# Fitting a minibinder to a DOMON-like domain

An arginine on one of the target's strands offers a binder both a positive charge and a long side chain to lean against. Around it lie leucines, an aspartate and more arginines. The target is a DOMON-like domain-containing protein from unclassified Gammaproteobacteria, and the binder has 63 residues.

Target sequence: MQIASLQPHPDTPCSAVKAIQVLLRFRPDGALLLDYRIEGDMVALRIPDPVPPARVDGLWQHTCLEAFVMAGEGPGYREFNLSPSGAWQAYDFRGYRDGGEPAAIALSPSLCGRSPQACSLAVALSPLPPGPVLRLGLSAVIEETNGRLSYWALRHPSGRPDFHYTGAFALTLEQLA

Starting binder: MTQEEKDKIELEKLAGKFKKLIKDGSKEAKEEAVKLFDTVPQKFEVAIANLLMESGLLNGYQQ

Backbone model:
């Protein structure tokens, strides 16, 4: 179990958000639990209202939590897009932005709560690619009430926000079975 | 007593264990919090995760 913090891209500051943290933990069944917490002035943000869980494209145009999972050897990876509404999508890539076909999986993201000071979302990622090592990118798109977007990630290795760059996959996790 | 009431009591007891570790704040308390989290029932995972993140106890902990 560990907790990671996302950093805003320097070109897209957002004073309304104090912190974005993600708790990561493997469950006994091998699924990866991610619990995202956005802390700040929620009144200044656009957080989509709950909807029945469904696959939806284009979630990154609004407030959206994201994960990228790569087997240690790469170059393929899976992108997960998770809306606070409960809508989600997952895409398979053969390499950097190569592919992007809907992944043949099912997810059940849970909206955990909202307050004026925080919003949280949990998901269990499954199935994961086989192998002893995973590399993860974690990121978020935050929309403010004025429509401005900010881009948050573990690392911003390029000059522009680019969550697909493998230099942004800054977490290495050992899979225990 | 309803299952919801039993669950609330169970969660409060579990949260109390984590709050003691948060107050302690030592390296040993951090290690114990990580181990204790492995035993948290699935229905309480999110509540305890948020408690830990709000506290700052494990900020940057992975090393």
């Amino acid at each position: 179990m560990q907790i990671a913090s996302l950093q805003p891209h320097p070109d897209t500051p957002c004073s309304a958000v104090k912190a974005i943290q993600v708790l990561l933990r493997f469950r006994p069944d091998g699924a990866l639990l991610l619990d995202y917490r956005i802390e700040g002035d929620m009144v200044a943000l656009r957080i989509p209202d709950p909807v029945p869980p469904a696959r939806v494209d284009g979630l990154w145009q609004h407030t959206c939590l994201e994960a990228f999972v790569m087997a240690g050897e790469g170059p393929g990876y899976r992108e997960f897009n998770l809306s606070p509404s409960g809508a989600w999508q997952a895409y398979d890539f053969r390499g950097y932005r190569d592919g992007g076909e809907p992944a043949a999986i099912a997810l059940s993201p849970s909206l955990c709560g909202r307050s004026p000071q925080a919003c949280s979302l949990a998901v269990a990622l499954s199935p994961l690619p086989p192998g002893p090592v995973l590399r993860l990118g974690l990121s978020a798109v935050i929309e403010e009430t004025n429509g401005r977007l900010s881009y948050w990630a573990l690392r911003h290795p390029s000059g522009r926000p680019d969550f697909h760059y493998t230099g942004a996959f800054a977490l290495t996790l050992e899979q225990l079975a | 007593m309803t299952q919801e009431e039993k669950d609330k009591i169970e969660l409060e007891k579990l949260a109390g264990k984590f709050k003691k570790l948060i107050k302690d704040g030592s390296k040993e308390a951090k290690e114990e919090a990580v181990k204790l989290f492995d035993t948290v029932p699935q229905k309480f995972e999110v509540a305890i995760a948020n408690l830990l993140m709000e506290s700052g106890l494990l900020n940057g902990y992975q090393q």

All structures and effects here are computed predictions, unverified by experiment. Each variant is compared with the baseline, the best design so far. Replaced residues belong to the binder, and the partners they touch belong to the target.

## L58F and Y61F

In the binder's tail, Leu58 rests on Ile3, while Tyr61 grazes Gln2 and Ile3. Do two phenylalanines weaken or strengthen binding?

They strengthen predicted binding, giving a new baseline. Phe58 covers Met1 and Ile3 and forms a backbone hydrogen bond with Ile3; Phe61 reaches Ala4, Leu154, Ala170 and Leu171. Added nonpolar burial may explain the pair's gain.

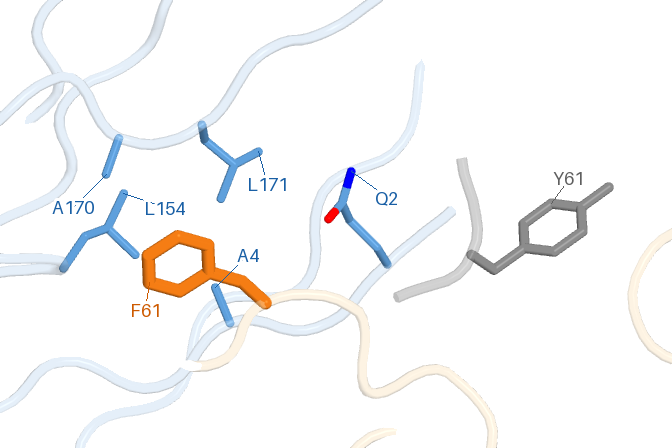
Y61F near target Gln2, Ala4, Leu154, Ala170 and Leu171, with the old binder overlaid on the new pose: old side chain gray, new orange, target residues blue. In every panel, a dashed line is a polar contact in that particular model; the text goes by what most predictions agree on, which may be fewer bonds.

## Q42Y

Gln42, in the third helix, lies against Leu111. Is tyrosine tolerated without loss of affinity?

Yes, and predicted affinity even improves, so Tyr42 is carried forward. Still touching Leu111, it hydrogen-bonds to the backbone of Ala122. A rigid ring with a polar tip probably serves both partners.

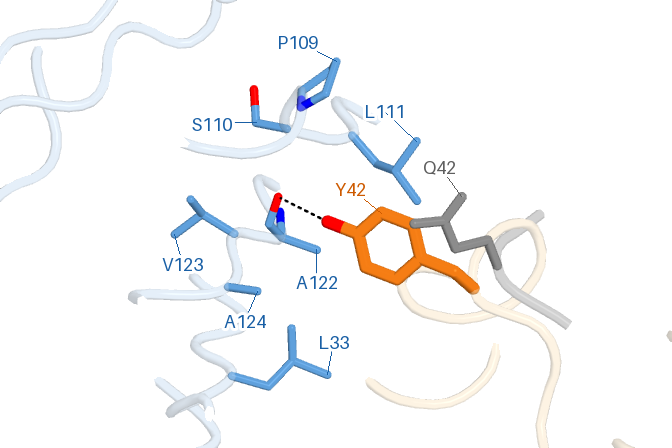
Q42Y near target Pro109, Leu111 and Ala122.

## E45W and E54D

On the same helix, Glu45 forms a salt bridge with Arg25 and touches Leu33 and the like-charged Asp35. Glu54 lies along Arg37 and pairs with its charge. Do these replacements compromise binding?

Yes, in the model, so the baseline stays. Trp45 touches only Leu33, and the shorter Asp54 keeps its salt bridge but loses the packing. Either loss could contribute.

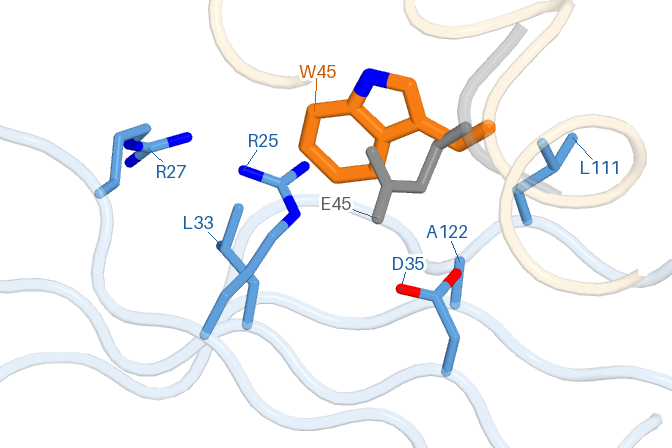
E45W near target Arg25, Leu33 and Asp35.

## D38W, E45F, F58Q and F61I

Asp38 and Glu45 both pair with Arg25, while Phe58 and Phe61 hold the region around Ile3. Does replacing all four leave binding unchanged?

No, predicted binding falls sharply, and no reliable pose emerges. Removing two salt bridges and both tail rings is a plausible cause.

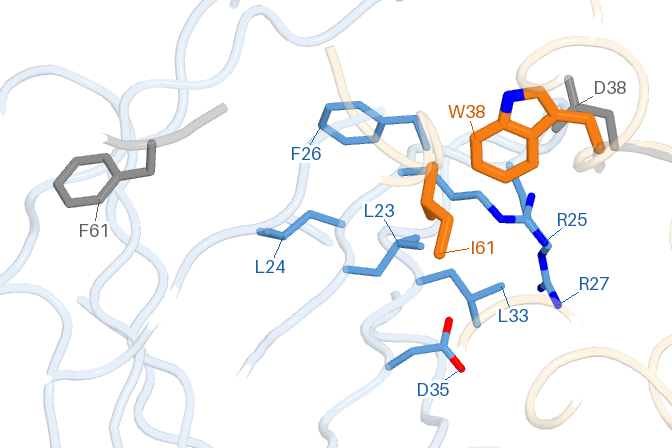
F61I and D38W overlaid on the earlier pose, with target Leu23, Arg25 and Arg27.

## N50Q, L52T, F61Y and Q63N

Asn50 hydrogen-bonds to Ser120, Leu52 touches Met1 and Leu23, Phe61 sits against Ala4 and nearby nonpolar residues, and Gln63 skims Arg155. What happens to binding in this variant?

It likely goes up, and all four replacements enter the baseline. Gln50, Thr52 and Tyr61 make only light contact, but Asn63 hydrogen-bonds to Met1's backbone, and the tail gives up its backbone bonds to Ile3. The new attachment may help, though no replacement can be credited alone.

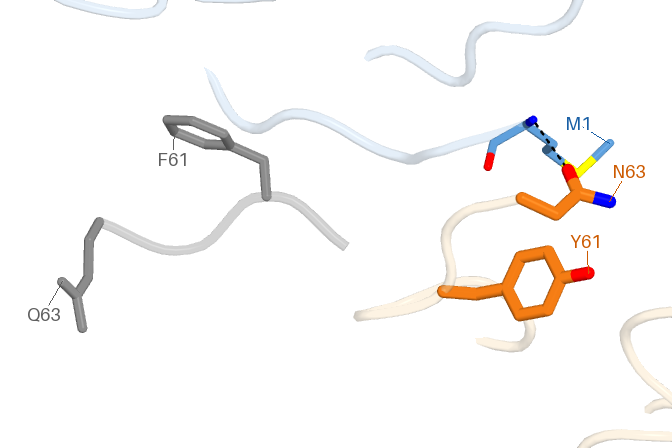
F61Y and Q63N near target Met1, with the old binder overlaid on the new pose.

## E45I

Glu45 pairs with Arg25 and touches Leu33, Asp35 and Ala122. Is binding gained or reduced with isoleucine?

Greatly reduced, by prediction. Of those partners, Ile45 keeps only Leu33. The salt bridge apparently outweighs any repulsion from Asp35.

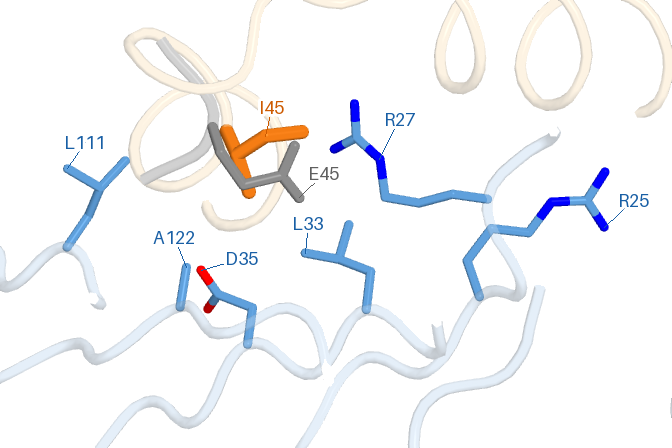
E45I near target Arg25, Leu33, Asp35 and Ala122.

## Y42T, E54D, N59G and Q62F

Tyr42 now bonds to the backbones of Pro109 and Ala122. Glu54 pairs with Arg37, Asn59 brushes Ile3 and Gln21, and Gln62 rests on Gln2. Does this set weaken or strengthen binding?

It greatly weakens predicted binding, leaving no trustworthy pose. Threonine probably cannot match tyrosine's reach, but the other replacements may also matter.

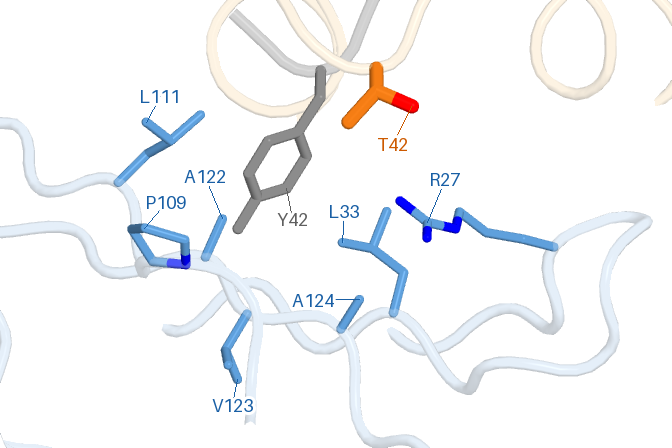
Y42T near target Pro109, Leu111 and Ala122.

## N63F

Asn63, the binder's last residue, hydrogen-bonds to Met1's backbone. Is phenylalanine tolerated without loss of affinity?

No, predicted affinity drops. Phe63 keeps the bond between backbones and packs against Met1, but its side chain cannot hydrogen-bond. A polar group seems more useful here than added bulk.

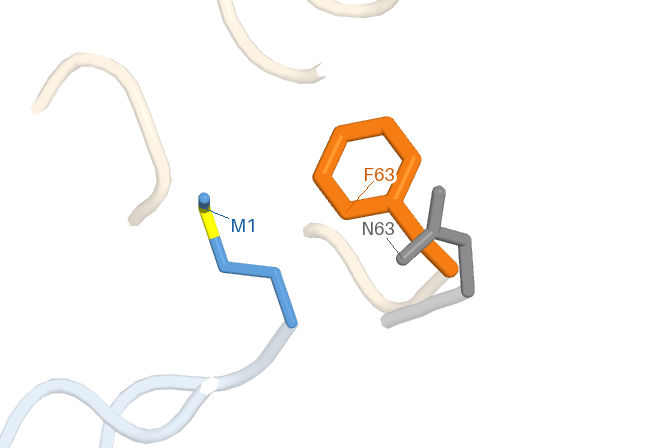
N63F beside target Met1.

## M53K

Met53, in the third helix, lies across Gln21, Val22, Leu23 and Arg37. Does lysine compromise binding?

Yes, severely in the prediction, and the binder has no dependable placement. Lysine is similarly flexible, but would bring positive charge onto a partly nonpolar patch beside Arg37.

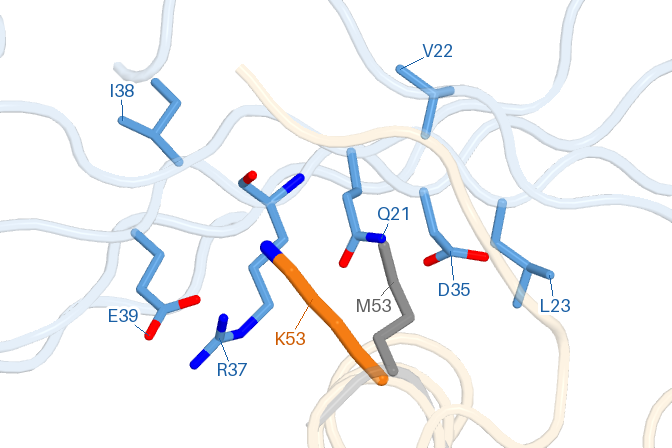
M53K overlaid on the earlier pose, with target Gln21, Val22, Leu23 and Arg37.

## V34F, E45D, Q50M and E54R

Val34 touches Met1, Gln50 grazes Arg37 and Ser120, and Glu45 and Glu54 pair with Arg25 and Arg37 respectively. Do these replacements leave binding unchanged?

No, modelled binding goes far down. In a shifted pose, Phe34 adds Ile3, Asp45 pairs with Arg25 and Arg27, and Met50 reaches Leu111, Cys112 and Ala122. However, Arg54 cannot pair with Arg37, and binder Tyr42 loses its backbone partners. Those losses may outweigh the gains.

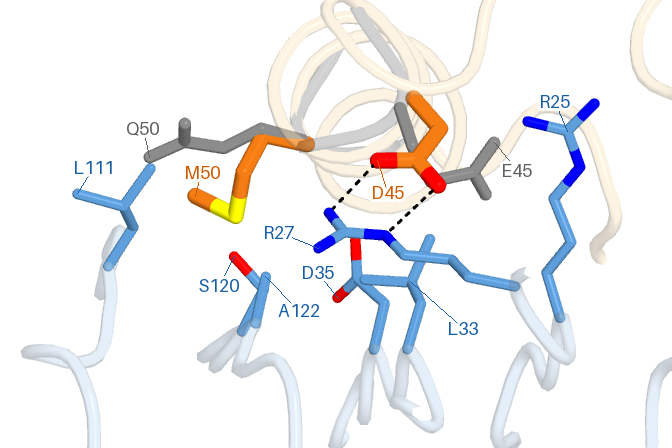
E45D and Q50M near target Arg25, Arg27, Leu111 and Ala122, with the old binder overlaid on the new pose.

## M53W and Q62S

Met53 covers the patch around Leu23, and Gln62 touches Gln2. What happens to binding with tryptophan and serine?

It likely goes down a long way. Trp53 keeps methionine's partners and adds Ile3, which Ser62 only skims. Binder Glu54 loses Arg37, suggesting that the large ring disturbs its neighbours.

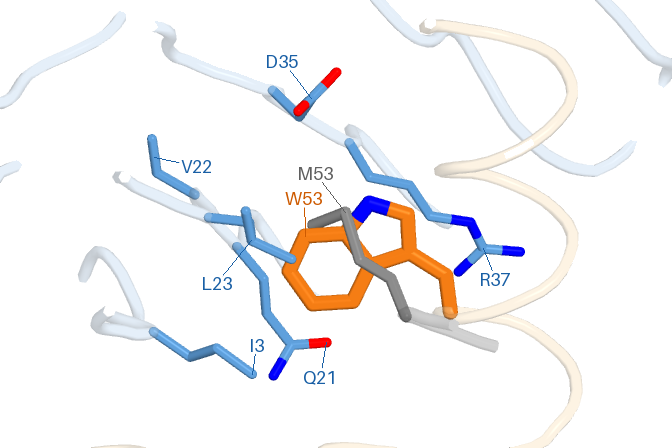
M53W near target Ile3, Gln21, Leu23 and Arg37.

## F58L

Phe58 now lies against Met1 and Leu23. Is binding gained or reduced by restoring leucine?

Reduced, according to the model. Leu58 only brushes Met1, Ile3 and Leu23, so the broader ring probably fills this space better.

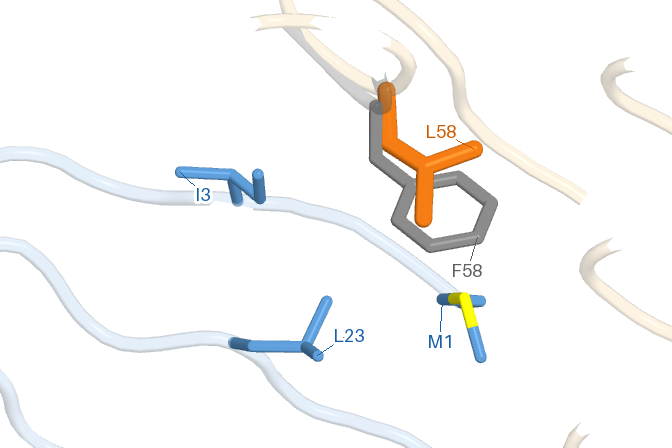
F58L near target Met1, Ile3 and Leu23.

## Y42L and Q50F

Tyr42 touches Leu111 and bonds to the target's backbone, while Gln50 hardly meets Arg37 and Ser120. Do these nonpolar replacements weaken or strengthen binding?

They are predicted to weaken it greatly, with no convincing pose. Leucine lacks tyrosine's reach and hydroxyl, though Phe50 could share the blame.

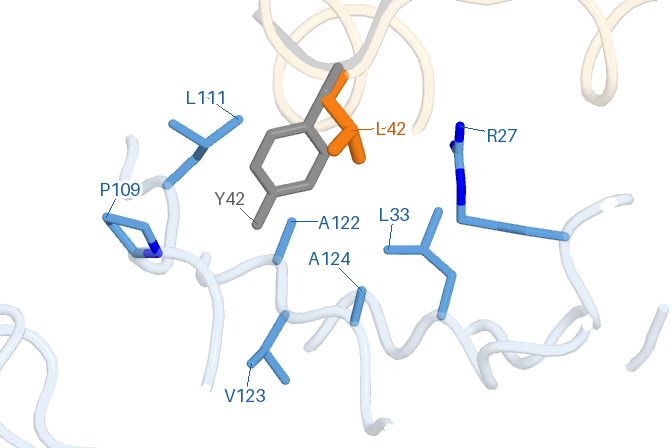
Y42L near target Pro109, Leu111 and Ala122.

## F37Y, E45L, F58L and Q62R

Binder Phe37, in the second helix, covers Met1, Leu23 and Arg25. Glu45 pairs with Arg25, Phe58 touches Met1 and Leu23, and Gln62 meets Gln2. Are these replacements tolerated without loss of affinity?

No, expected affinity falls steeply and the pose is uncertain. Losing Glu45 and Phe58 each hurt alone, which may account for it.

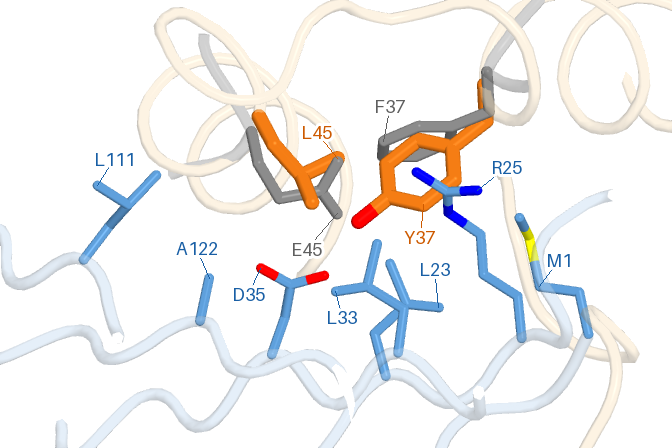
E45L and F37Y overlaid on the earlier pose, with target Met1, Leu23 and Arg25.

## V46Y and Y61L

Val46 sits against Leu111, and Tyr61 skims the target's first three residues. Does this pair compromise binding?

Yes, heavily in the model. Tyr46 hydrogen-bonds to Ser120 and Gly113's backbone, and Leu61 touches Ile3. But the pose shifts and binder Tyr42 loses Pro109, Leu111 and Ala122, perhaps displaced by the new ring.

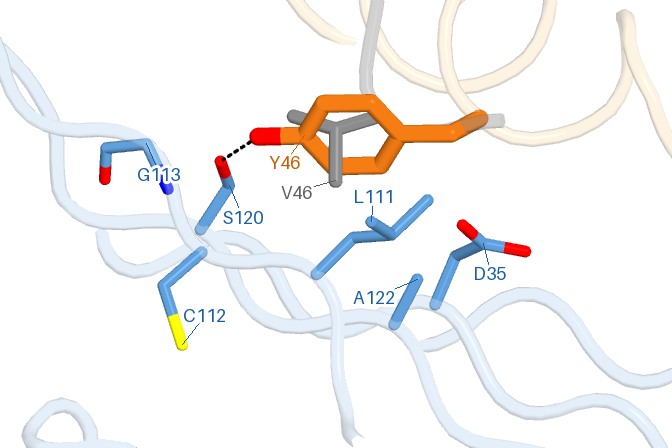
V46Y near target Leu111, Gly113, Ser120 and Ala122.

## Y42H, E45K, Q50M and Q62F

Tyr42 bonds to Pro109 and Ala122, Glu45 pairs with Arg25, Gln50 grazes Ser120, and Gln62 touches Gln2. Does replacing them leave binding unchanged?

No, predicted binding drops sharply, without a credible pose. Among the possible causes, Lys45 would repel Arg25, and histidine is shorter than tyrosine.

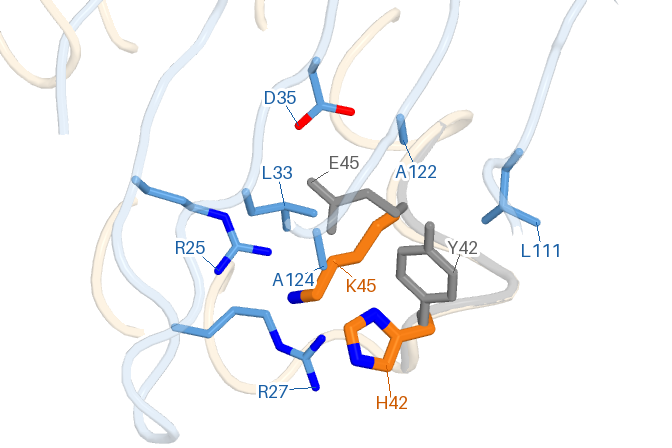
Y42H and E45K overlaid on the earlier pose, with target Arg25, Leu111 and Ala122.

## E45N, M53E, Q62T and N63M

Glu45 pairs with Arg25, Met53 covers Leu23, and Gln62 and Asn63 meet Gln2 and Met1. What happens to binding in this variant?

It likely falls far, and no placement is reliable. Removing the charge at position 45 while adding one against Leu23 may spoil both spots.

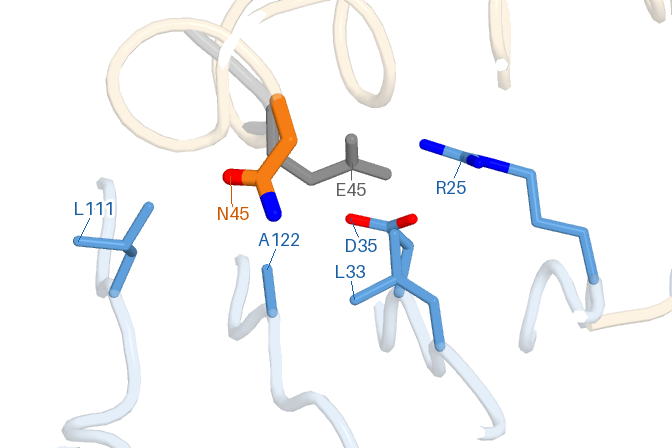
E45N overlaid on the earlier pose, with target Arg25, Leu33 and Asp35.

## F37Y and M53F

Binder Phe37 and Met53 both touch Leu23. Is binding gained or reduced with tyrosine and phenylalanine?

Much reduced, by prediction. Both leave Leu23: Tyr37 keeps Met1 and Arg25, while Phe53 lies against Arg37, Ala118, Cys119 and Ser120. Uncovering that leucine is probably costly.

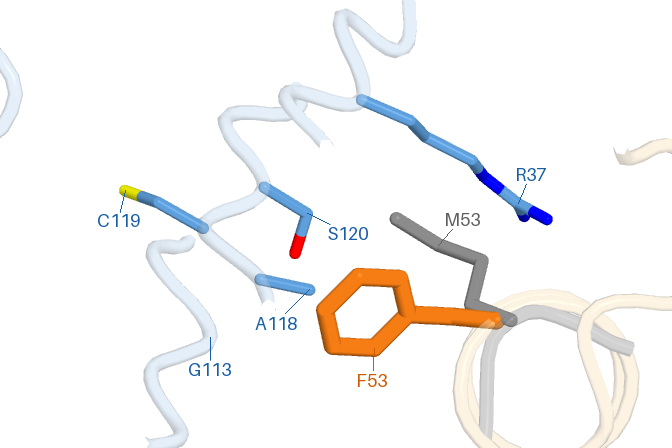
M53F near target Arg37, Ala118, Cys119 and Ser120, with the old binder overlaid on the new pose.

## What this target wants

The best design carries Q42Y, N50Q, L52T, L58F and Q63N, with Tyr61 restored. It is predicted to bind far better than the start, in a confidently modelled pose.

Final binder: MTQEEKDKIELEKLAGKFKKLIKDGSKEAKEEAVKLFDTVPYKFEVAIAQLTMESGLFNGYQN

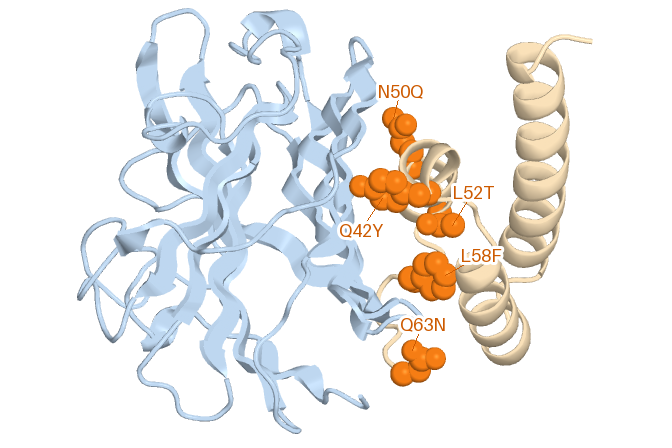
The final complex, target pale blue and binder pale orange, with side chains that differ from the start as orange spheres.

The predictions favor nonpolar cover for the target's Met1 and Leu23, supplied by binder Phe37, Phe58 and the flexible, uncharged Met53. They favor acids facing the arginines: Asp38 and especially Glu45 at target Arg25, and Glu54 at target Arg37. Position 42 appears to need tyrosine's reach and hydroxyl, and position 63 prefers asparagine to phenylalanine.

The modelled results argue against removing the charge at binder position 45, shrinking 42 or 58, or putting a charge at 53. Rings at 46 and 53 also look risky, though they were tried only alongside other replacements. On this surface, new contacts seem to be worth little when they dislodge the ones already holding the pose.